# A nanobody against a GspE N-terminal domain-containing protein

The target, from a Methylobacterium type II secretion system GspE N-terminal domain-containing protein: MATDRTINVLLRQGLLSQGDVDAVSDAIIATPSSRLVPVGAAHTLNLTRFLRTHAFVGKTLRDPDASLTLKKAALNKVILMAQLEVR

The starting nanobody: EVQLVESGGGLVQPGGSLRLSCAASGFTFSSTDLIGWVRRAPGKGEELVAYIIPSQDYTWYADSVKGRFTISADISKNTAYLQMNSLRVEDTAVYYCARIASDEDSDGMGLYWGQGTLVTVSS

Here is the predicted structure of the unmutated complex.
């Protein structure tokens, strides 16, 4: 815990809010082709690397036949484990 | 055989409460699963209502239900629950239990749905 900068760790430390998590999830679903996504005031997600690490999620987000419900659930399953970079 | 079995739906007046249950059969919930509830109202699309990821100590609620619904899971009983309070007519829907098990296995990952349980909120 002390060495990781995942969304979950930052959320538990109070450095991110639930609103920050909802915002990054919404941004990813809206524009999965983005390379970098801001997370809160001080962090950035490398989305290209994140989706490469989570191949099912990347595939699902780009699938025109996947429902919004499936996209949200698949992304939200893994988003808390996302490693963030400091801006 | 792998399945999710929902129960607890019914007819209730506005302001009332219901508790939905989702029992896993043919497999055991893992603490790393996303376990959640999706609803489908007549003439509307699907809405992700709430989910829990036990290993992350994390719950999420749609804005439409926040403060009124509470999700929980009891892994030892292989069951998840949705406590629905202060029900409104717009909560009328078929409620489905959903699970996502693997974030690394493209063959086995997907949303597993149960048969659904009908919740009707009406005077």
């Amino acid at each position: 815990m002390a060495t990781d900068r995942t969304i979950n760790v930052l959320l538990r430390q109070g450095l991110l809010s639930q609103g920050d998590v909802d915002a990054v999830s919404d941004a990813i679903i809206a524009t999965p082709s983005s390379r970098l996504v801001p997370v809160g005031a001080a962090h950035t997600l490398n989305l290209t690397r994140f989706l490469r690490t989570h191949a099912f999620v990347g595939k699902t987000l780009r699938d025109p036949d996947a429902s919004l419900t499936l996209k949200k659930a698949a992304l939200n399953k893994v988003i808390l484990m996302a490693q963030l970079e400091v801006r | 055989e792998v399945q999710l079995v929902e129960s607890g739906g019914g007819l209730v007046q506005p302001g009332g409460s219901l508790r939905l249950s989702c029992a896993a059969s043919g497999f055991t919930f893992s603490s790393t699963d996303l376990i959640g509830w999706v609803r489908r109202a007549p003439g509307k699309g699907e809405e992700l209502v709430a989910y829990i990821i036990p290993s992350q100590d994390y719950t999420w609620y749609a804005d439409s239900v926040k403060g009124r619904f509470t999700i929980s899971a009891d892994i030892s009983k292989n069951t998840a629950y949705l406590q629905m309070n202060s029900l409104r007519v717009e909560d009328t829907a078929v409620y489905y239990c959903a699970r996502i098990a693997s974030d690394e296995d493209s063959d086995g990952m997907g949303l597993y749905w149960g048969q659904g349980t009908l919740v009707t909120v009406s005077s």

The site is helical. Binder Leu34 and Ile100 rest on target Ala73 and Lys77, while binder Met109 meets target Phe56. The binder's CDR2 loop reaches target Leu11 and Leu80 amid several hydrogen bonds.

Numbering runs sequentially along each chain, without an antibody scheme. Nothing here is measured: all structures and effects on binding are computed. Each variant edits the parent sequence, meaning the best binder so far.

## L34V/D103A/S106G

Problem: Does L34V/D103A/S106G weaken or strengthen the predicted grip?

Solution: It weakens it greatly, leaving no reliable pose. Binder Leu34 lies against target Ala73, Asn76 and Lys77, which the shorter valine may not reach. The other positions only graze the target, but could share the blame.

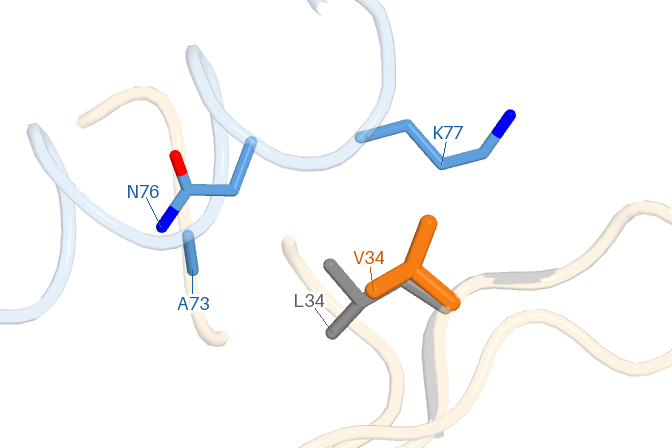
L34V overlaid on the parent pose by target Ala73, Asn76 and Lys77, with the old side chain gray, the new orange and the target blue. These views use one predicted model apiece and draw its polar contacts as dashes; only those that persist from model to model count as bonds in the text.

## I100Y/A101V/L111I

Problem: True or false: I100Y/A101V/L111I is predicted to bind less tightly than the parent sequence.

Solution: True, far less. Binder Ile100 sits against target Ala73 and Lys77, and binder Leu111 against target Leu70. Tyrosine may be too bulky here, though no trustworthy pose shows this.

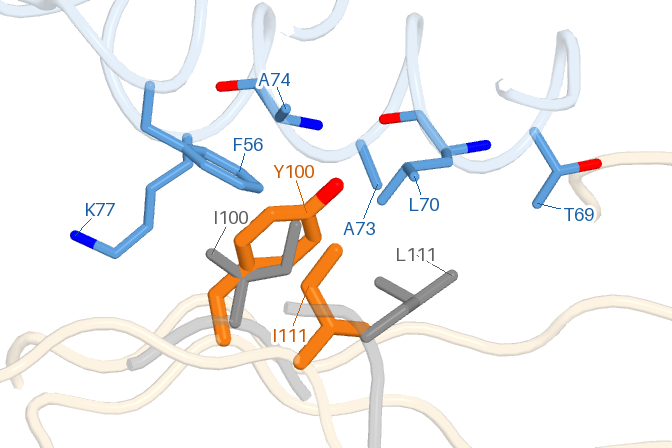
I100Y/L111I overlaid near target Leu70, Ala73 and Lys77.

## T59S/I100L/S106R

Problem: Is T59S/I100L/S106R predicted to be better, worse or tied?

Solution: Much worse. Binder Thr59 and Ser106 only brush the target, and leucine keeps position 100 hydrophobic. With the variant's placement uncertain, the contacts do not explain the loss.

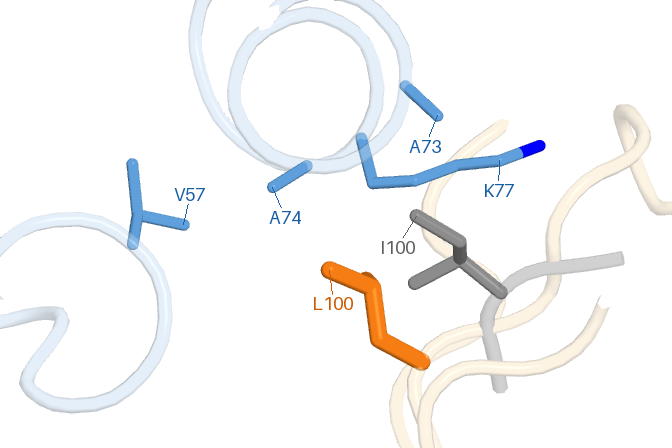
I100L with target Val57, Ala73, Ala74 and Lys77.

## Q56I/D103Y

Problem: Would you expect Q56I/D103Y to loosen or tighten binding?

Solution: Predicted binding loosens sharply, with no convincing pose. Isoleucine cannot replace the side-chain hydrogen bond from binder Gln56 to target Asn8, although D103Y may also be responsible.

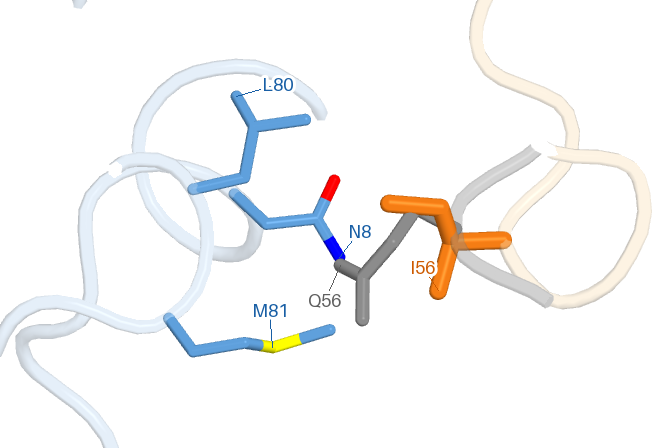
Q56I with target Asn8, Leu80 and Met81.

## G108K/G110T

Problem: True or false: G108K/G110T lowers predicted affinity.

Solution: False; it raises it, and this becomes the parent sequence. Binder Lys108 now grazes target Phe56, position 110 stops doing so, and binder Met109 gains target Ala74. Replacing two flexible glycines may steady the CDR3 loop.

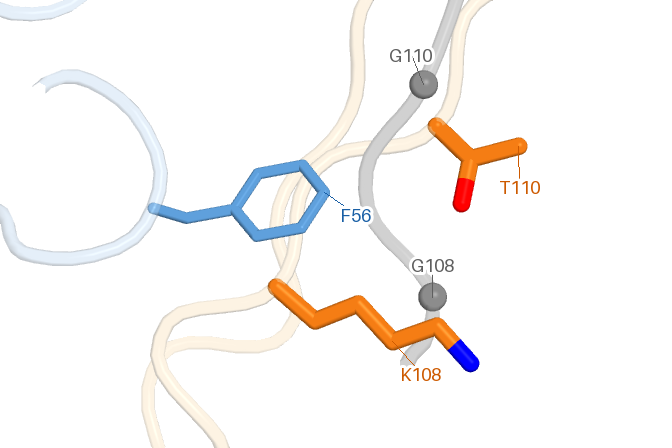
G108K/G110T with target Phe56.

## Y58T

Problem: How would you tag Y58T: better, worse or tie?

Solution: Far worse in the prediction, which finds no dependable pose. Binder Tyr58 lies against target Leu11, Gln18 and Leu80 and hydrogen-bonds to that glutamine. Threonine keeps a hydroxyl, so this lone edit suggests that the ring's reach and surface matter.

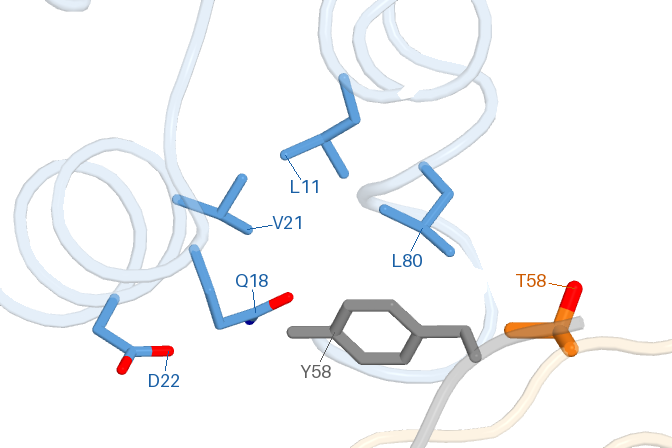
Y58T with target Leu11, Gln18 and Leu80.

## L34F/I100D/M109F

Problem: Does L34F/I100D/M109F weaken or strengthen the modelled hold?

Solution: It weakens it severely, and the pose changes. Binder positions 34 and 100 leave target Ala73 and now meet target Phe56, while binder Phe109 moves to target Thr53, His54 and Met81. Two rings and a charge may fit the original surface poorly.

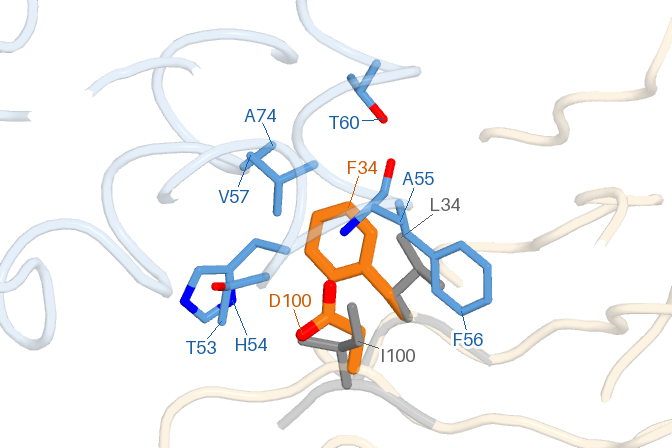
L34F/I100D near target His54, Phe56 and Ala74, with the parent overlaid on the new pose.

## D107F

Problem: True or false: D107F is expected to bind less tightly than the parent sequence.

Solution: False; predicted binding tightens, and the edit is kept. Binder Asp107 hardly reaches the target, whereas phenylalanine settles against target Phe56 and Lys59, plausibly by offering a broad nonpolar face. Binder Ser102 and Glu104 also gain target Phe56, and binder Lys108 gains target Lys59.

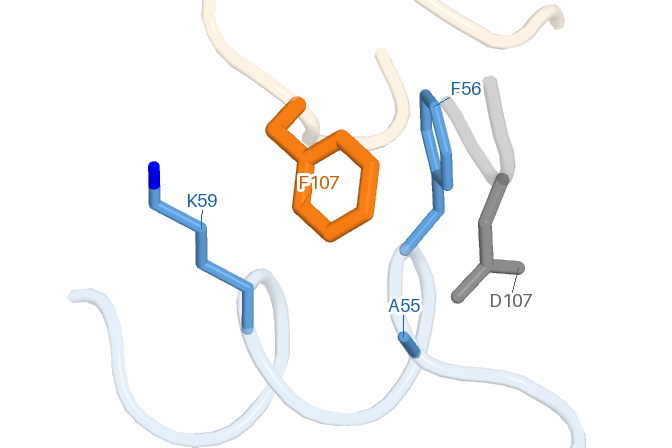
D107F near target Ala55, Phe56 and Lys59, with the parent overlaid on the new pose.

## D33N/T110G/L111V

Problem: Better, worse or tie for D33N/T110G/L111V?

Solution: Much worse, as computed, with no credible pose. All three original residues touch the target only lightly, so contacts explain little. Restoring glycine might loosen the loop.

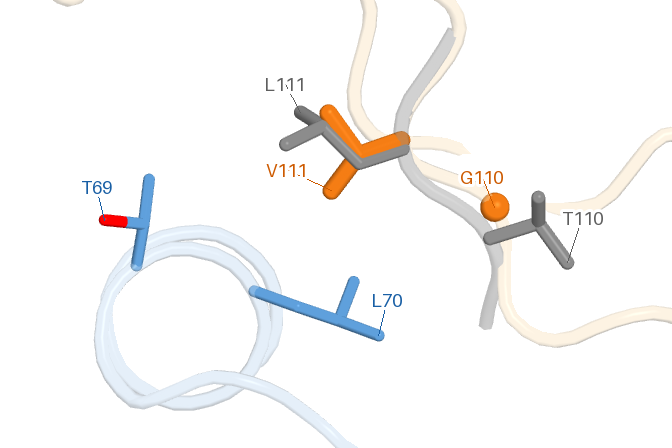
T110G/L111V overlaid near target Thr69 and Leu70.

## Q56H/Y58S/M109T

Problem: Which way does Q56H/Y58S/M109T move predicted affinity?

Solution: Steeply down, and the pose is unresolved. Binder Gln56 and Tyr58 hydrogen-bond to target Asn8 and Gln18 respectively, while binder Met109 spans target Phe56, Val57, Thr60, Ala74 and Lys77. Small polar replacements at 58 and 109 probably sacrifice packing.

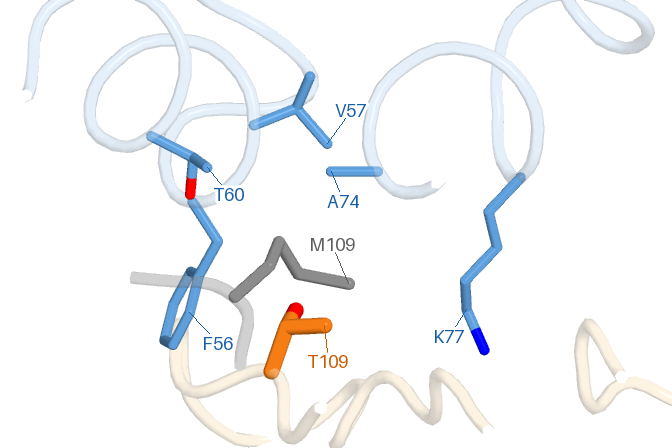
M109T overlaid near target Phe56, Val57, Ala74 and Lys77.

## D33P/L34F/S102A

Problem: True or false: D33P/L34F/S102A weakens modelled binding.

Solution: True, drastically, and no firm pose emerges. Phenylalanine may crowd the spot binder Leu34 fills beside target Ala73, proline may distort CDR1, and alanine may alter binder Ser102's contact with target Phe56. These effects cannot be separated.

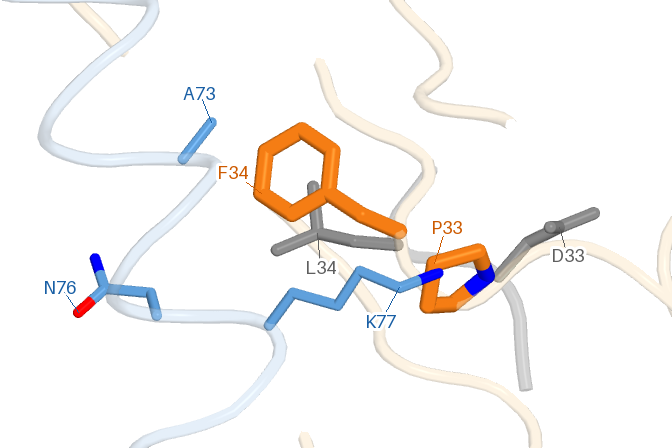
D33P/L34F overlaid near target Ala73, Asn76 and Lys77.

## D103Y

Problem: Does D103Y alone rank better, worse or level?

Solution: Far worse in the prediction. Binder Asp103 merely skims target Phe56, and tyrosine finds no lasting contact. Yet binder Ser102 and Glu104 lose target Phe56, and binder Lys108 loses target Lys59. The aspartate may support the loop's shape, which could also explain Q56I/D103Y.

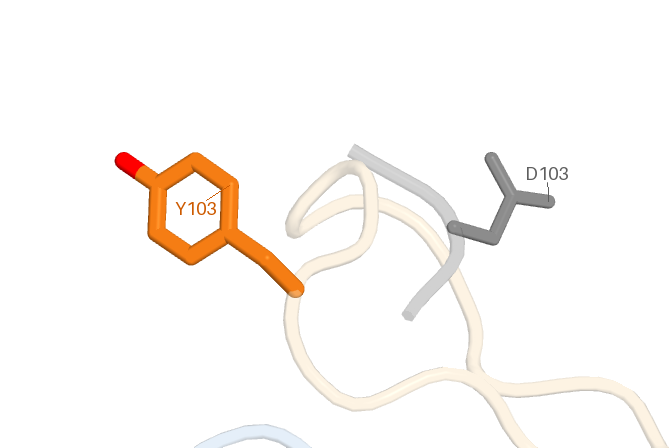
D103Y, with the parent overlaid on the new pose and no target residue close enough to draw.

## I100K/S102L

Problem: Does I100K/S102L strengthen or weaken the computed grip?

Solution: It weakens it greatly, leaving the placement uncertain. Lysine puts a positive charge where binder Ile100 meets target Ala73 and Lys77, so repulsion is plausible. Binder Leu102 could also crowd target Phe56.

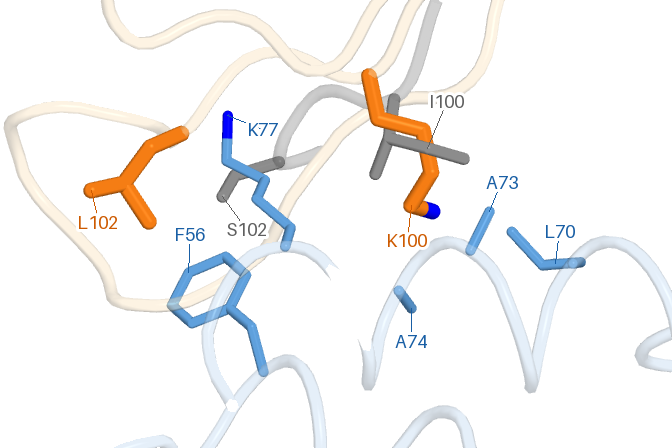
I100K/S102L overlaid near target Phe56, Ala73 and Lys77.

## I53E

Problem: True or false: I53E is predicted to hold the target less tightly.

Solution: True, by a wide margin, with no reliable pose. Binder Ile53 rests on target Lys77. Glutamate could in principle pair with that lysine, but the result suggests this position meets its hydrocarbon stem, where a charge is unwelcome.

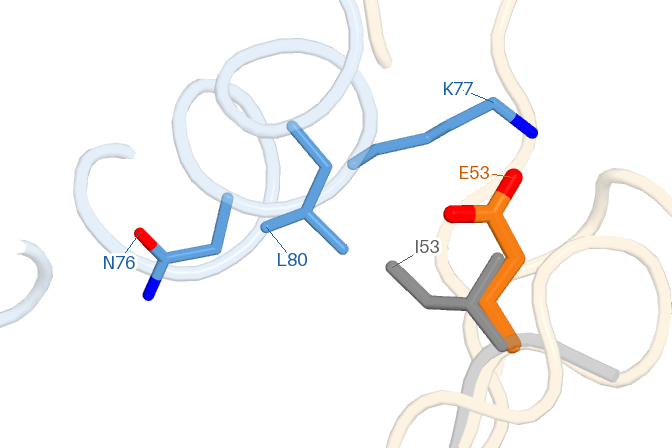
I53E overlaid near target Asn76, Lys77 and Leu80.

## M109V/L111T

Problem: Which tag fits M109V/L111T: better, worse or tie?

Solution: Much worse, as modelled, and without a clear pose. Short, branched valine probably cannot match binder Met109's reach from target Phe56 to Lys77. Binder Leu111 only brushes target Thr69 and Leu70, but its replacement may contribute.

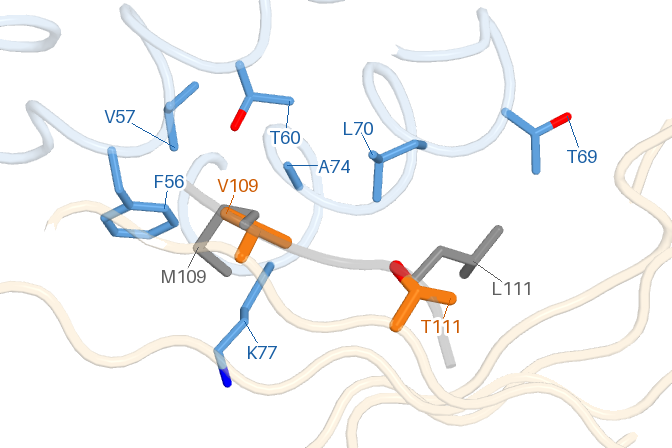
M109V/L111T with target Phe56, Leu70, Ala74 and Lys77.

## D33W/K108I

Problem: Does D33W/K108I loosen or tighten predicted binding?

Solution: It loosens it severely, leaving no trustworthy pose. In the parent sequence, binder Lys108 touches target Lys59 and forms a salt bridge with target Asp63. Isoleucine cannot make that bridge, and binder Trp33 may be too bulky near target Lys77.

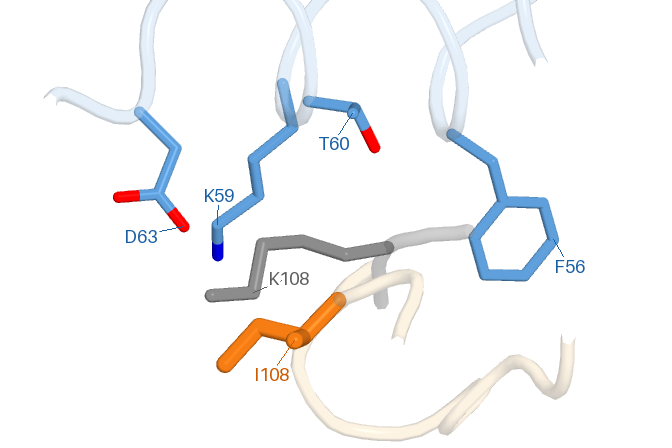
K108I with target Phe56, Lys59, Thr60 and Asp63.

## Q56L/I100L/F107G

Problem: True or false: Q56L/I100L/F107G has lower predicted affinity than the parent sequence.

Solution: False; it is higher, and all three edits are kept. Binder Leu100 adds target Ala74 to Ala73 and Lys77. Binder Leu56 retains target Leu80 and trades hydrogen bonds with target Asn8 for a backbone one with target Arg12. Binder Ser102 leaves target Phe56 to hydrogen-bond with target Lys77.

These gains apparently outweigh lost packing at binder positions 46, 53 and 107, and binder Asp63's approach to the like-charged target Asp22. No single edit earns the credit, but I100L also appears in T59S/I100L/S106R, so that loss probably reflects its companions or context.

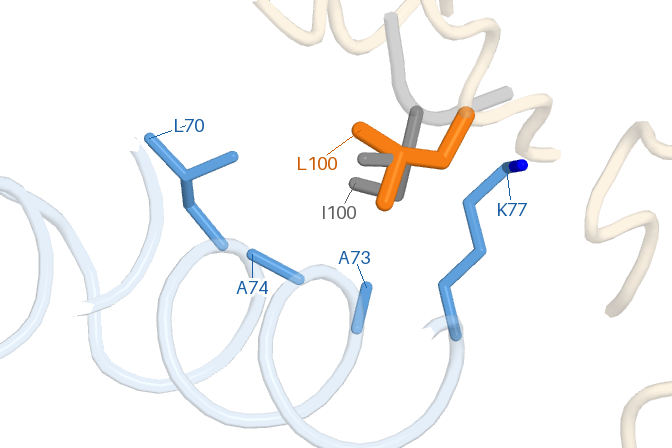
I100L with target Leu70, Ala73, Ala74 and Lys77.

## What this target wants

The best design, predicted to be far better than the start, carries Q56L/I100L/D107G/G108K/G110T: EVQLVESGGGLVQPGGSLRLSCAASGFTFSSTDLIGWVRRAPGKGEELVAYIIPSLDYTWYADSVKGRFTISADISKNTAYLQMNSLRVEDTAVYYCARLASDEDSGKMTLYWGQGTLVTVSS

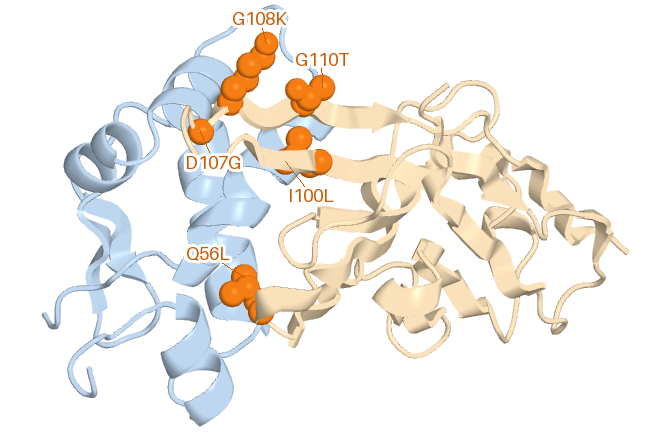
The final complex, with the target pale blue, the binder pale orange and side chains differing from the start as orange spheres.

The predictions favor aliphatic side chains around target Ala73, Ala74 and Lys77: leucine at binder positions 34 and 100, and methionine at 109, which also reaches target Phe56. They favor binder Tyr58 against target Leu11, Gln18 and Leu80. Binder Glu46, Tyr51 and Trp60 hydrogen-bond to target Thr69, Asn76 and Asp22 respectively, though no variant tests them.

In the binder's CDR3, they favor keeping Asp103 and pairing Lys108 with Thr110. Phenylalanine improves on aspartate at 107 but is dispensable alongside Q56L/I100L.

The clearest edits to avoid are Y58T, I53E and D103Y, each predicted to be very costly alone. More tentatively, the predictions disfavor charge or a ring at binder position 100, resizing Leu34 and shortening Met109.